Student: An aspartate on one of this target's strands offers its charged side chain to the binder's helices. The target is an SMI1/KNR4 family protein from Morganellaceae, or possibly one domain of it: MENKMNTIIIDSDLPLNEFDISQIRAMVNYLIPTEYIDFIKKYNGGVPEPDSFNIQKINDASTINRFLGVKKEKNQNSDIFYFFKVYKNRIPSGYLPIGYDIGGNLILIKLGNDDAKVFFWDHELEADEGEEPTLENIYYLADSINDFLSSLFLIEI

The starting design is a 65-residue minibinder: GDEELAEKIEFLLEEIEKNISLFPEYSLVIQQIMKNNPELKAEFGERFFQLRKEYREKQKEEEEQ

This is the structural model for those sequences.
């Protein structure tokens, strides 16, 4: 049974300053949605509670491990610049990793306009090395980051 | 304790292995246990993620049919 709750973000790092924001903008060749800039300024990474989400297209669900943030050499495993560097040629252009699930799959946002539509990227189904990344392993999750956060639910064990 | 949770994961994985269509019923419980218990993720994670891959491939194939 799904139980929608107000989502909180825990374990965020220190808030970003304007230099950090300028570096995020310079990382990509697309306009970054205002909603995402506001989100990462408020929460520099972190773990949502609740943390479960549905992937409707494939009748499946997953659990967020955490959202990415700016890590100043503390822990590259959750650093937004590191994830972009690692994944930029493995995901279609115009998408930005903003989080990952417990299996190493990505939560992406679409760049280039002001709505931050949210997508799931399934790393097990990604294109073979040397092939262009496609949309075949990318699934819609939400129309915006706030809608995505509002859709998260708790699973009782 | 951890022993009880390990037995629970083992049981659920065995049920999925018998019938992959059960994956979505049990997957989030397994994921929550593994997220909160890194040693259990280390022990059971590969097996779980292989089943997840099998299920997702089956779902994608059915979509294309």

How does it sit around that aspartate, D60?

Tutor: Binder helix 2 lies along target A61 to T63 and reaches I155 and I157, while helix 3 faces target I58 to D60, I102, D122 and E124. Every structure and every effect on binding here is a computed judgment, not a measurement. Each mutant is compared with the incumbent, the best design so far.

Student: Binder S27 grazes target D60 and A61, Y55 hydrogen-bonds to target N59 and rests on D60, and K60 brushes target E136. Does S27K+Y55H+K60H sacrifice predicted binding strength?

Tutor: Yes, a great deal. No reliable pose emerges, so there are no new contacts to read, and none of the mutations can be singled out.

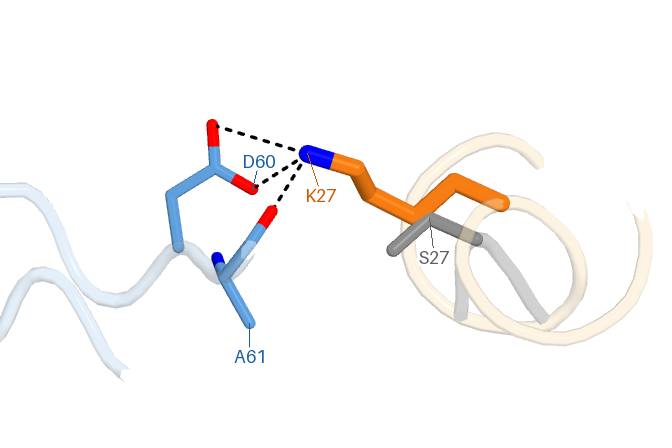
S27K beside target D60 and A61, with the old side chain gray, the new one orange and target residues blue. Only one of the repeated predictions is pictured each time, with dashes for its possible hydrogen bonds; some don't hold up in repeat predictions, and the text doesn't count them.

Student: Q31, on binder helix 2, hydrogen-bonds to target A61, S62 and T63 and leans on I102. Is Q31E predicted to be the better binder?

Tutor: No, comparable. Glutamate keeps the packing and the bonds to T63, but not those to A61 and S62. Its similar shape and ability to accept hydrogen bonds may suffice. The starting design stays.

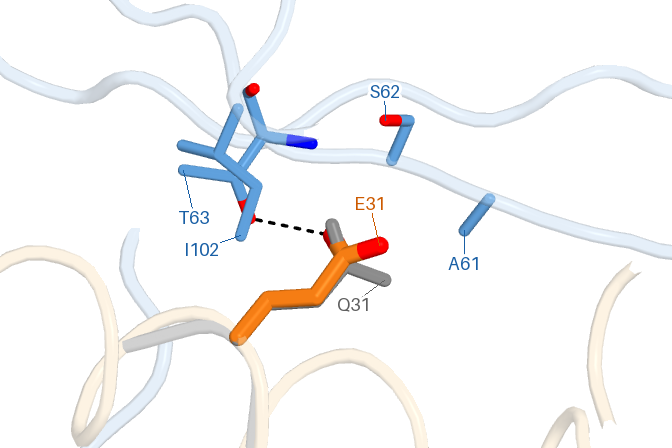
Q31E with target A61, S62, T63 and I102.

Student: Binder E57, on helix 3, only skims target L125. What's the predicted outcome of E57R?

Tutor: No meaningful shift, so it is dropped. Arginine reaches the backbone of target E124, but a hydrogen bond at the rim probably gains little over one to water.

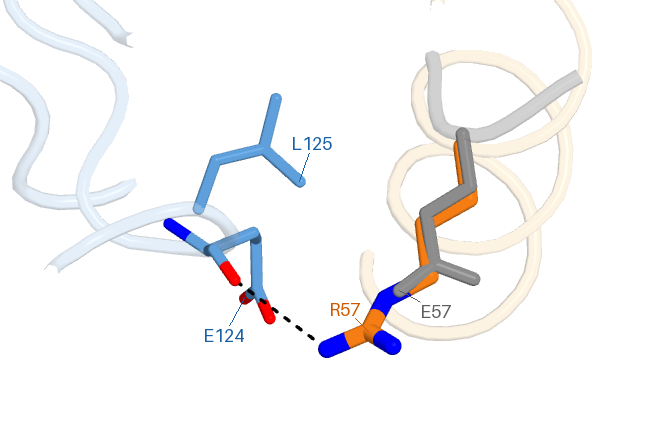
E57R near target E124 and L125.

Student: Binder S27, on helix 2, makes that faint contact with target D60 and A61. Does S27N cost predicted strength?

Tutor: No, strength improves, and this becomes the incumbent. Asparagine hydrogen-bonds to D60 and the backbone of A61. Its longer amide apparently spans a gap that serine cannot, although binder L28 and Q32 lose contact with target S52.

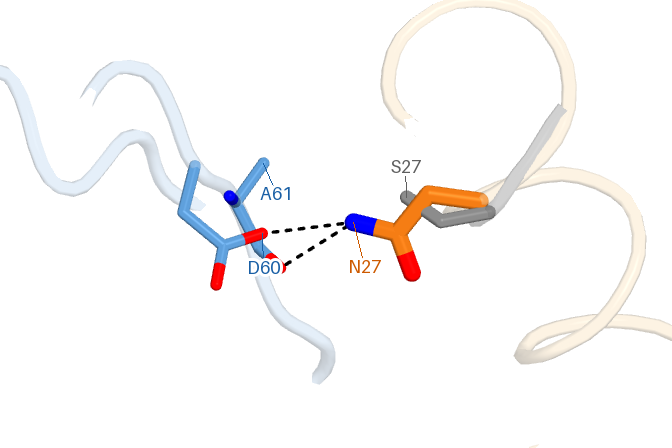
S27N facing target D60 and A61.

Student: Binder Q31 still bonds along target A61 to T63. Is Q31Y predicted to bind better?

Tutor: No, worse. Tyrosine lies against target S62 and I102 but makes none of glutamine's hydrogen bonds, and binder N27 and R52 lose theirs to A61. Since glutamate was tolerated, the position seems to need a slim polar side chain.

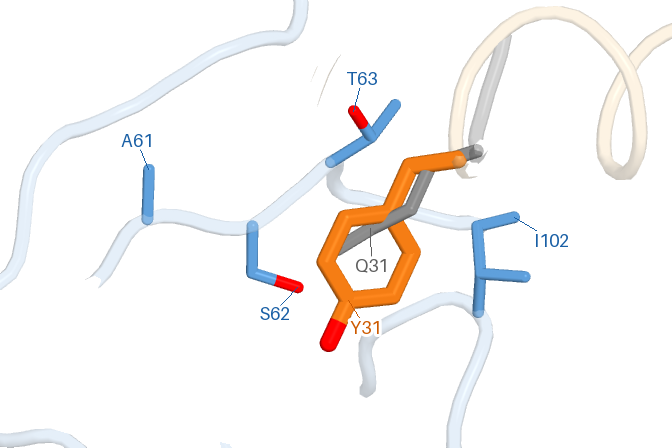
Q31Y with target A61, S62, T63 and I102.

Student: Binder K8, on helix 1, just reaches target I157. What's the computed outcome of K8R?

Tutor: Little change, and lysine stays. Arginine settles against I157, but more contact with the target's last residue, which may be mobile, seems to count for little.

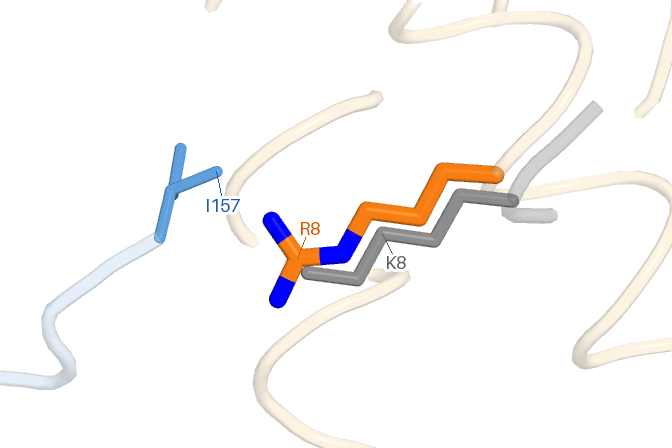
K8R beside target I157.

Student: Binder M34, K35 and F49 all touch target I102. K35 also pairs with target D51 and bonds to the I64 backbone, and F49 covers G103. Does M34I+K35N+F49Q sacrifice predicted strength?

Tutor: Yes, heavily, and no dependable pose remains. Removing a salt bridge and an aromatic cover together could explain it, but their shares cannot be separated.

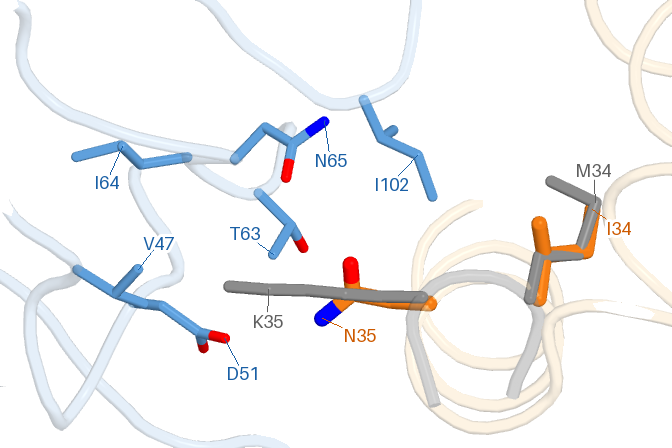
K35N and M34I with target V47, D51, T63, I64, N65 and I102.

Student: Binder R56, on helix 3, forms salt bridges with target D60 and D122 and lies against I58 and F120. Is R56Y the better binder in the predictions?

Tutor: No, it is worse. Tyrosine keeps only the I58 contact, while binder R52 loses its bond to target A61 and Y55 loses one to N59. A rigid ring may fit poorly among these polar groups.

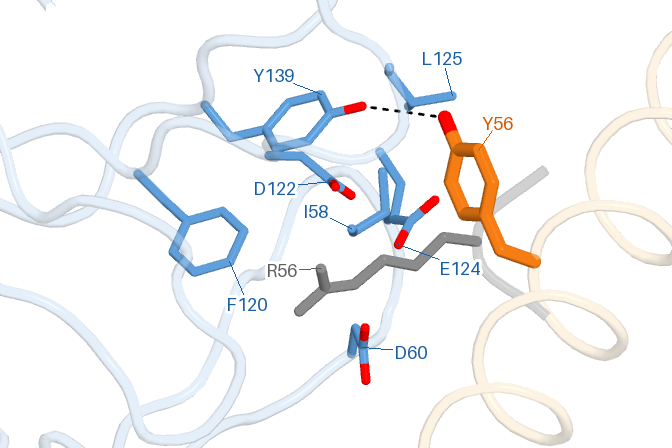
R56Y with target I58, D60, F120, D122, E124, L125 and Y139.

Student: One turn away, binder R52 bonds to target A61 and S62 and pairs with D101. What's the predicted outcome of R52Y?

Tutor: A reduction. Tyrosine bonds to target D122 and touches E124 instead, and binder Q31 loses contact with A61 and I102. This acidic patch probably suits a flexible positive side chain better.

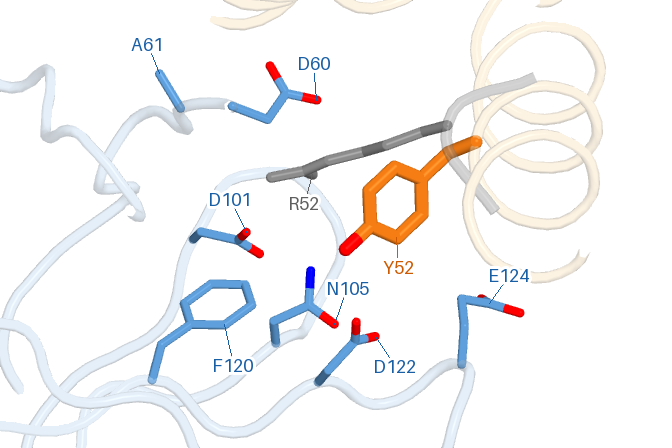
R52Y with target D60, A61, D101, N105, F120, D122 and E124.

Student: In the incumbent, binder E57 has no lasting target contact. Does E57K give up predicted strength?

Tutor: No, strength is preserved, without a gain to carry forward. Lysine rests on target L125. As with arginine, reversing the charge hardly matters, which suggests a peripheral position.

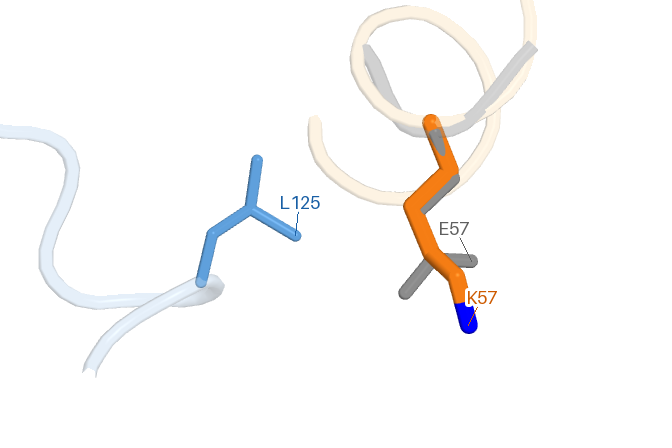
E57K beside target L125.

Student: Binder K41 bonds to the backbone of target I102, R52 engages A61, S62 and D101, and K53 leans on E124. Is K41I+R52L+K53F predicted to bind better?

Tutor: No, far worse, and the binder lands differently. Its I41 meets target N29, L52 meets Q23, A26, M27 and F81, and F53 meets F81, Y82 and K85. Trading positive charges for hydrophobic groups plausibly spoils the match to the acidic site.

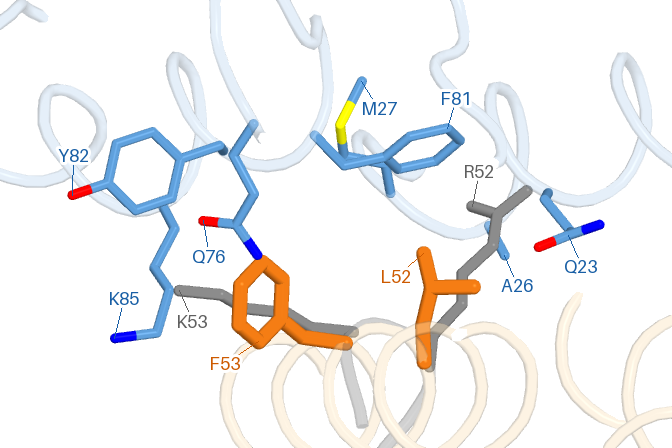
R52L and K53F, with the old binder laid onto the new pose, near target Q23, A26, M27, Q76, F81, Y82 and K85.

Student: Back at binder K8, which grazes target I157, what's the modelled outcome of K8L?

Tutor: No real shift, so lysine remains. Leucine makes no persistent contact. With arginine also neutral, little seems to depend on this position.

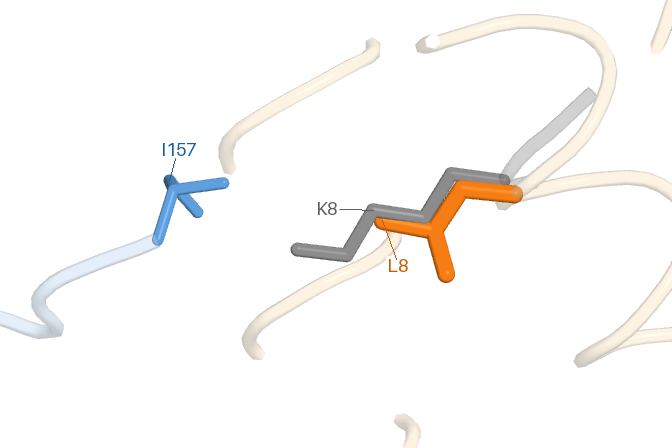
K8L near target I157.

Student: Binder N27 hydrogen-bonds to target D60 and A61. Does N27I sacrifice predicted strength?

Tutor: Yes. Isoleucine is similar in size but cannot make those bonds, and it hardly meets either residue. Binder Q31 also loses bonds to target A61, S62 and T63, so asparagine may help hold that whole stretch in place.

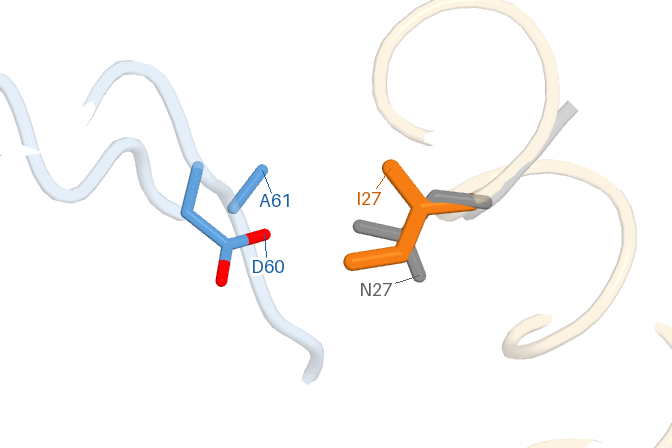
N27I facing target D60 and A61.

Student: Binder K8 brushes target I157, M34 rests on I102, and Q59 on I58. Is K8R+M34I+Q59M predicted to be better?

Tutor: No, comparable, and the incumbent holds. Binder R8 finds no stable partner, I34 keeps the I102 contact, and M59 only skims target I58 and N59. Tolerance of M34I here hints that the earlier collapse owed more to K35N or F49Q.

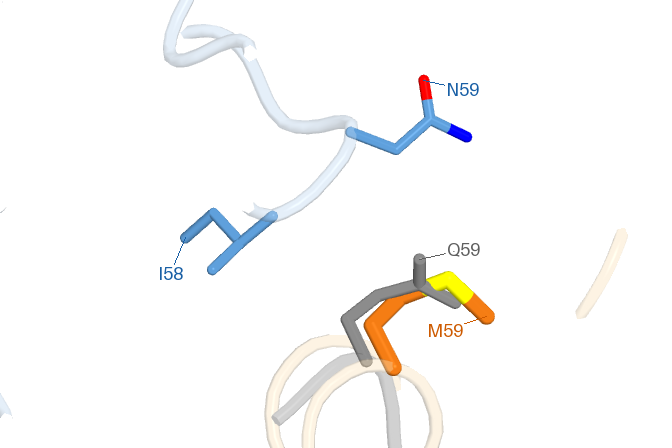
Q59M beside target I58 and N59.

Student: Binder R56 still has its salt bridges to target D60 and D122 and its packing on I58 and F120. What's the predicted outcome of R56Q?

Tutor: An improvement, making a new incumbent. Glutamine hydrogen-bonds to the I58 backbone and nestles against I58 and D60, though binder Y55 loses a bond to target N59. Tyrosine and glutamine both give up the salt bridges, so the difference may lie in a compact amide that reaches the backbone.

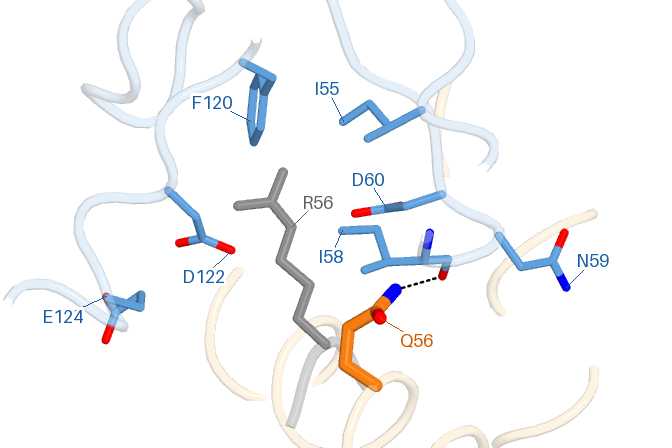
R56Q with target I55, I58, N59, D60, F120, D122 and E124.

Student: Binder Q59, late in helix 3, now just grazes target N59. Does Q59R cost predicted strength?

Tutor: No, strength improves, and the mutation is kept. Arginine lies along target I58 and bonds to its backbone, and binder Y55 regains its bond to N59. Length with a hydrogen-bonding tip probably helps, something methionine did not offer.

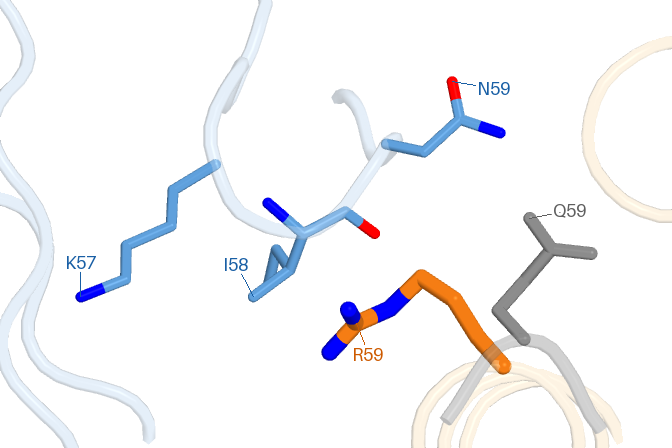
Q59R with target K57, I58 and N59.

Student: Binder F49, on helix 3, covers target I102 and G103. Is F49W predicted to be the better binder?

Tutor: No, comparable, so phenylalanine stays. Tryptophan covers the same residues, suggesting that either ring serves on this loop.

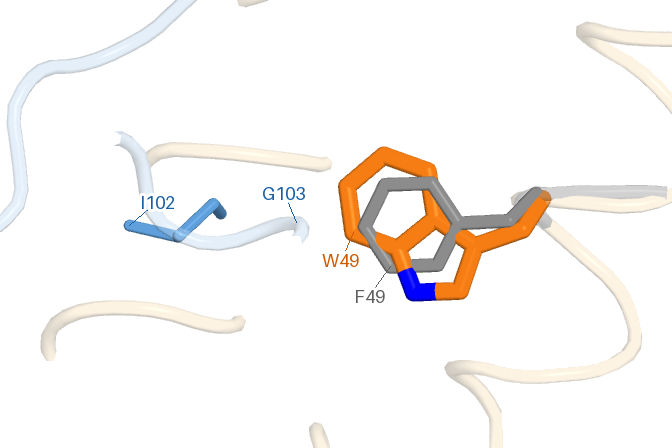
F49W over target I102 and G103.

Student: Binder N27 bonds to target D60 and A61, K53 skims E124, and R59 holds I58. What's the computed outcome of N27S+K53R+R59Q?

Tutor: A large reduction. Binder R53 gains a salt bridge with E124, but S27 and Q59 make only glancing contact, and Q56 loses its bond to the I58 backbone. Undoing two earlier gains is the likely cause, and arginine's own effect is hidden.

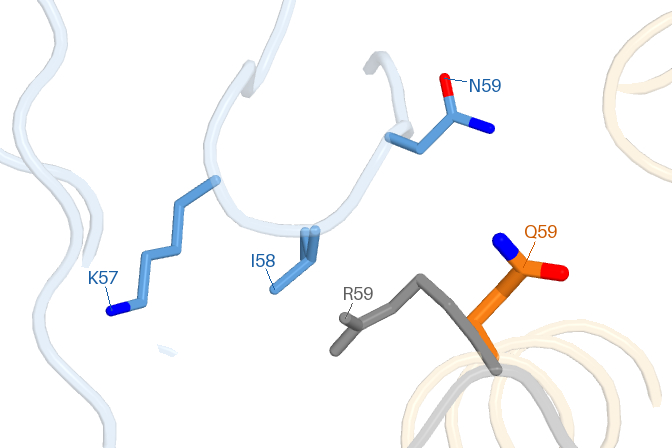
R59Q with target K57, I58 and N59.

Student: Binder F23, on helix 2, brushes target D60, F49 covers I102 and G103, and K53 skims E124. Does F23Y+F49W+K53R sacrifice predicted strength?

Tutor: No, strength improves, and all three are kept. Binder Y23 rests on D60 and hydrogen-bonds to it, W49 covers the same loop, and R53 forms a salt bridge with E124. Binder Q56 also gains a bond to D60. F49W was neutral alone, so the new polar contacts are the likelier source, but neither is isolated.

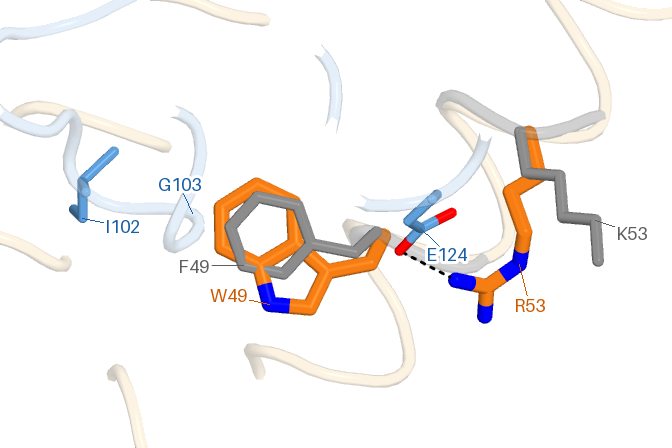
F49W and K53R with target I102, G103 and E124.

Student: Which design comes out best overall?

Tutor: That last one, predicted to bind far better than the start, with a confidently modelled interface. It carries F23Y+S27N+F49W+K53R+R56Q+Q59R: GDEELAEKIEFLLEEIEKNISLYPEYNLVIQQIMKNNPELKAEFGERFWQLRREYQEKRKEEEEQ

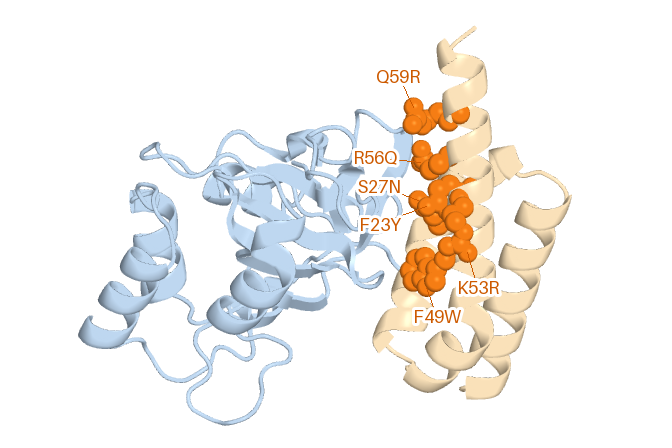
The final complex, with the target pale blue, the binder pale orange and side chains that differ from the start as orange spheres.

Student: So what does this target want from a binder?

Tutor: The predictions favor hydrogen bonds along target I58 to T63, backbone included. That means asparagine at binder position 27, glutamine or glutamate at 31, glutamine at 56 and arginine at 59, with tyrosines at 23 and 55 meeting target D60 and N59 in the best design. Positive side chains at binder 35, 52 and 53 match target D51, D60, D122 and E124, though only 52 was changed alone. An aromatic ring at binder 49 covers target I102 and G103, while binder L28 and I33, never varied, supply hydrophobic contact around target F153, I155 and I157.

The predictions disfavor tyrosine at binder 31, 52 or 56, isoleucine at 27, and replacing several positive charges with hydrophobic groups at once. Extra contacts from binder 8 or 57 bring no predicted gain on their own.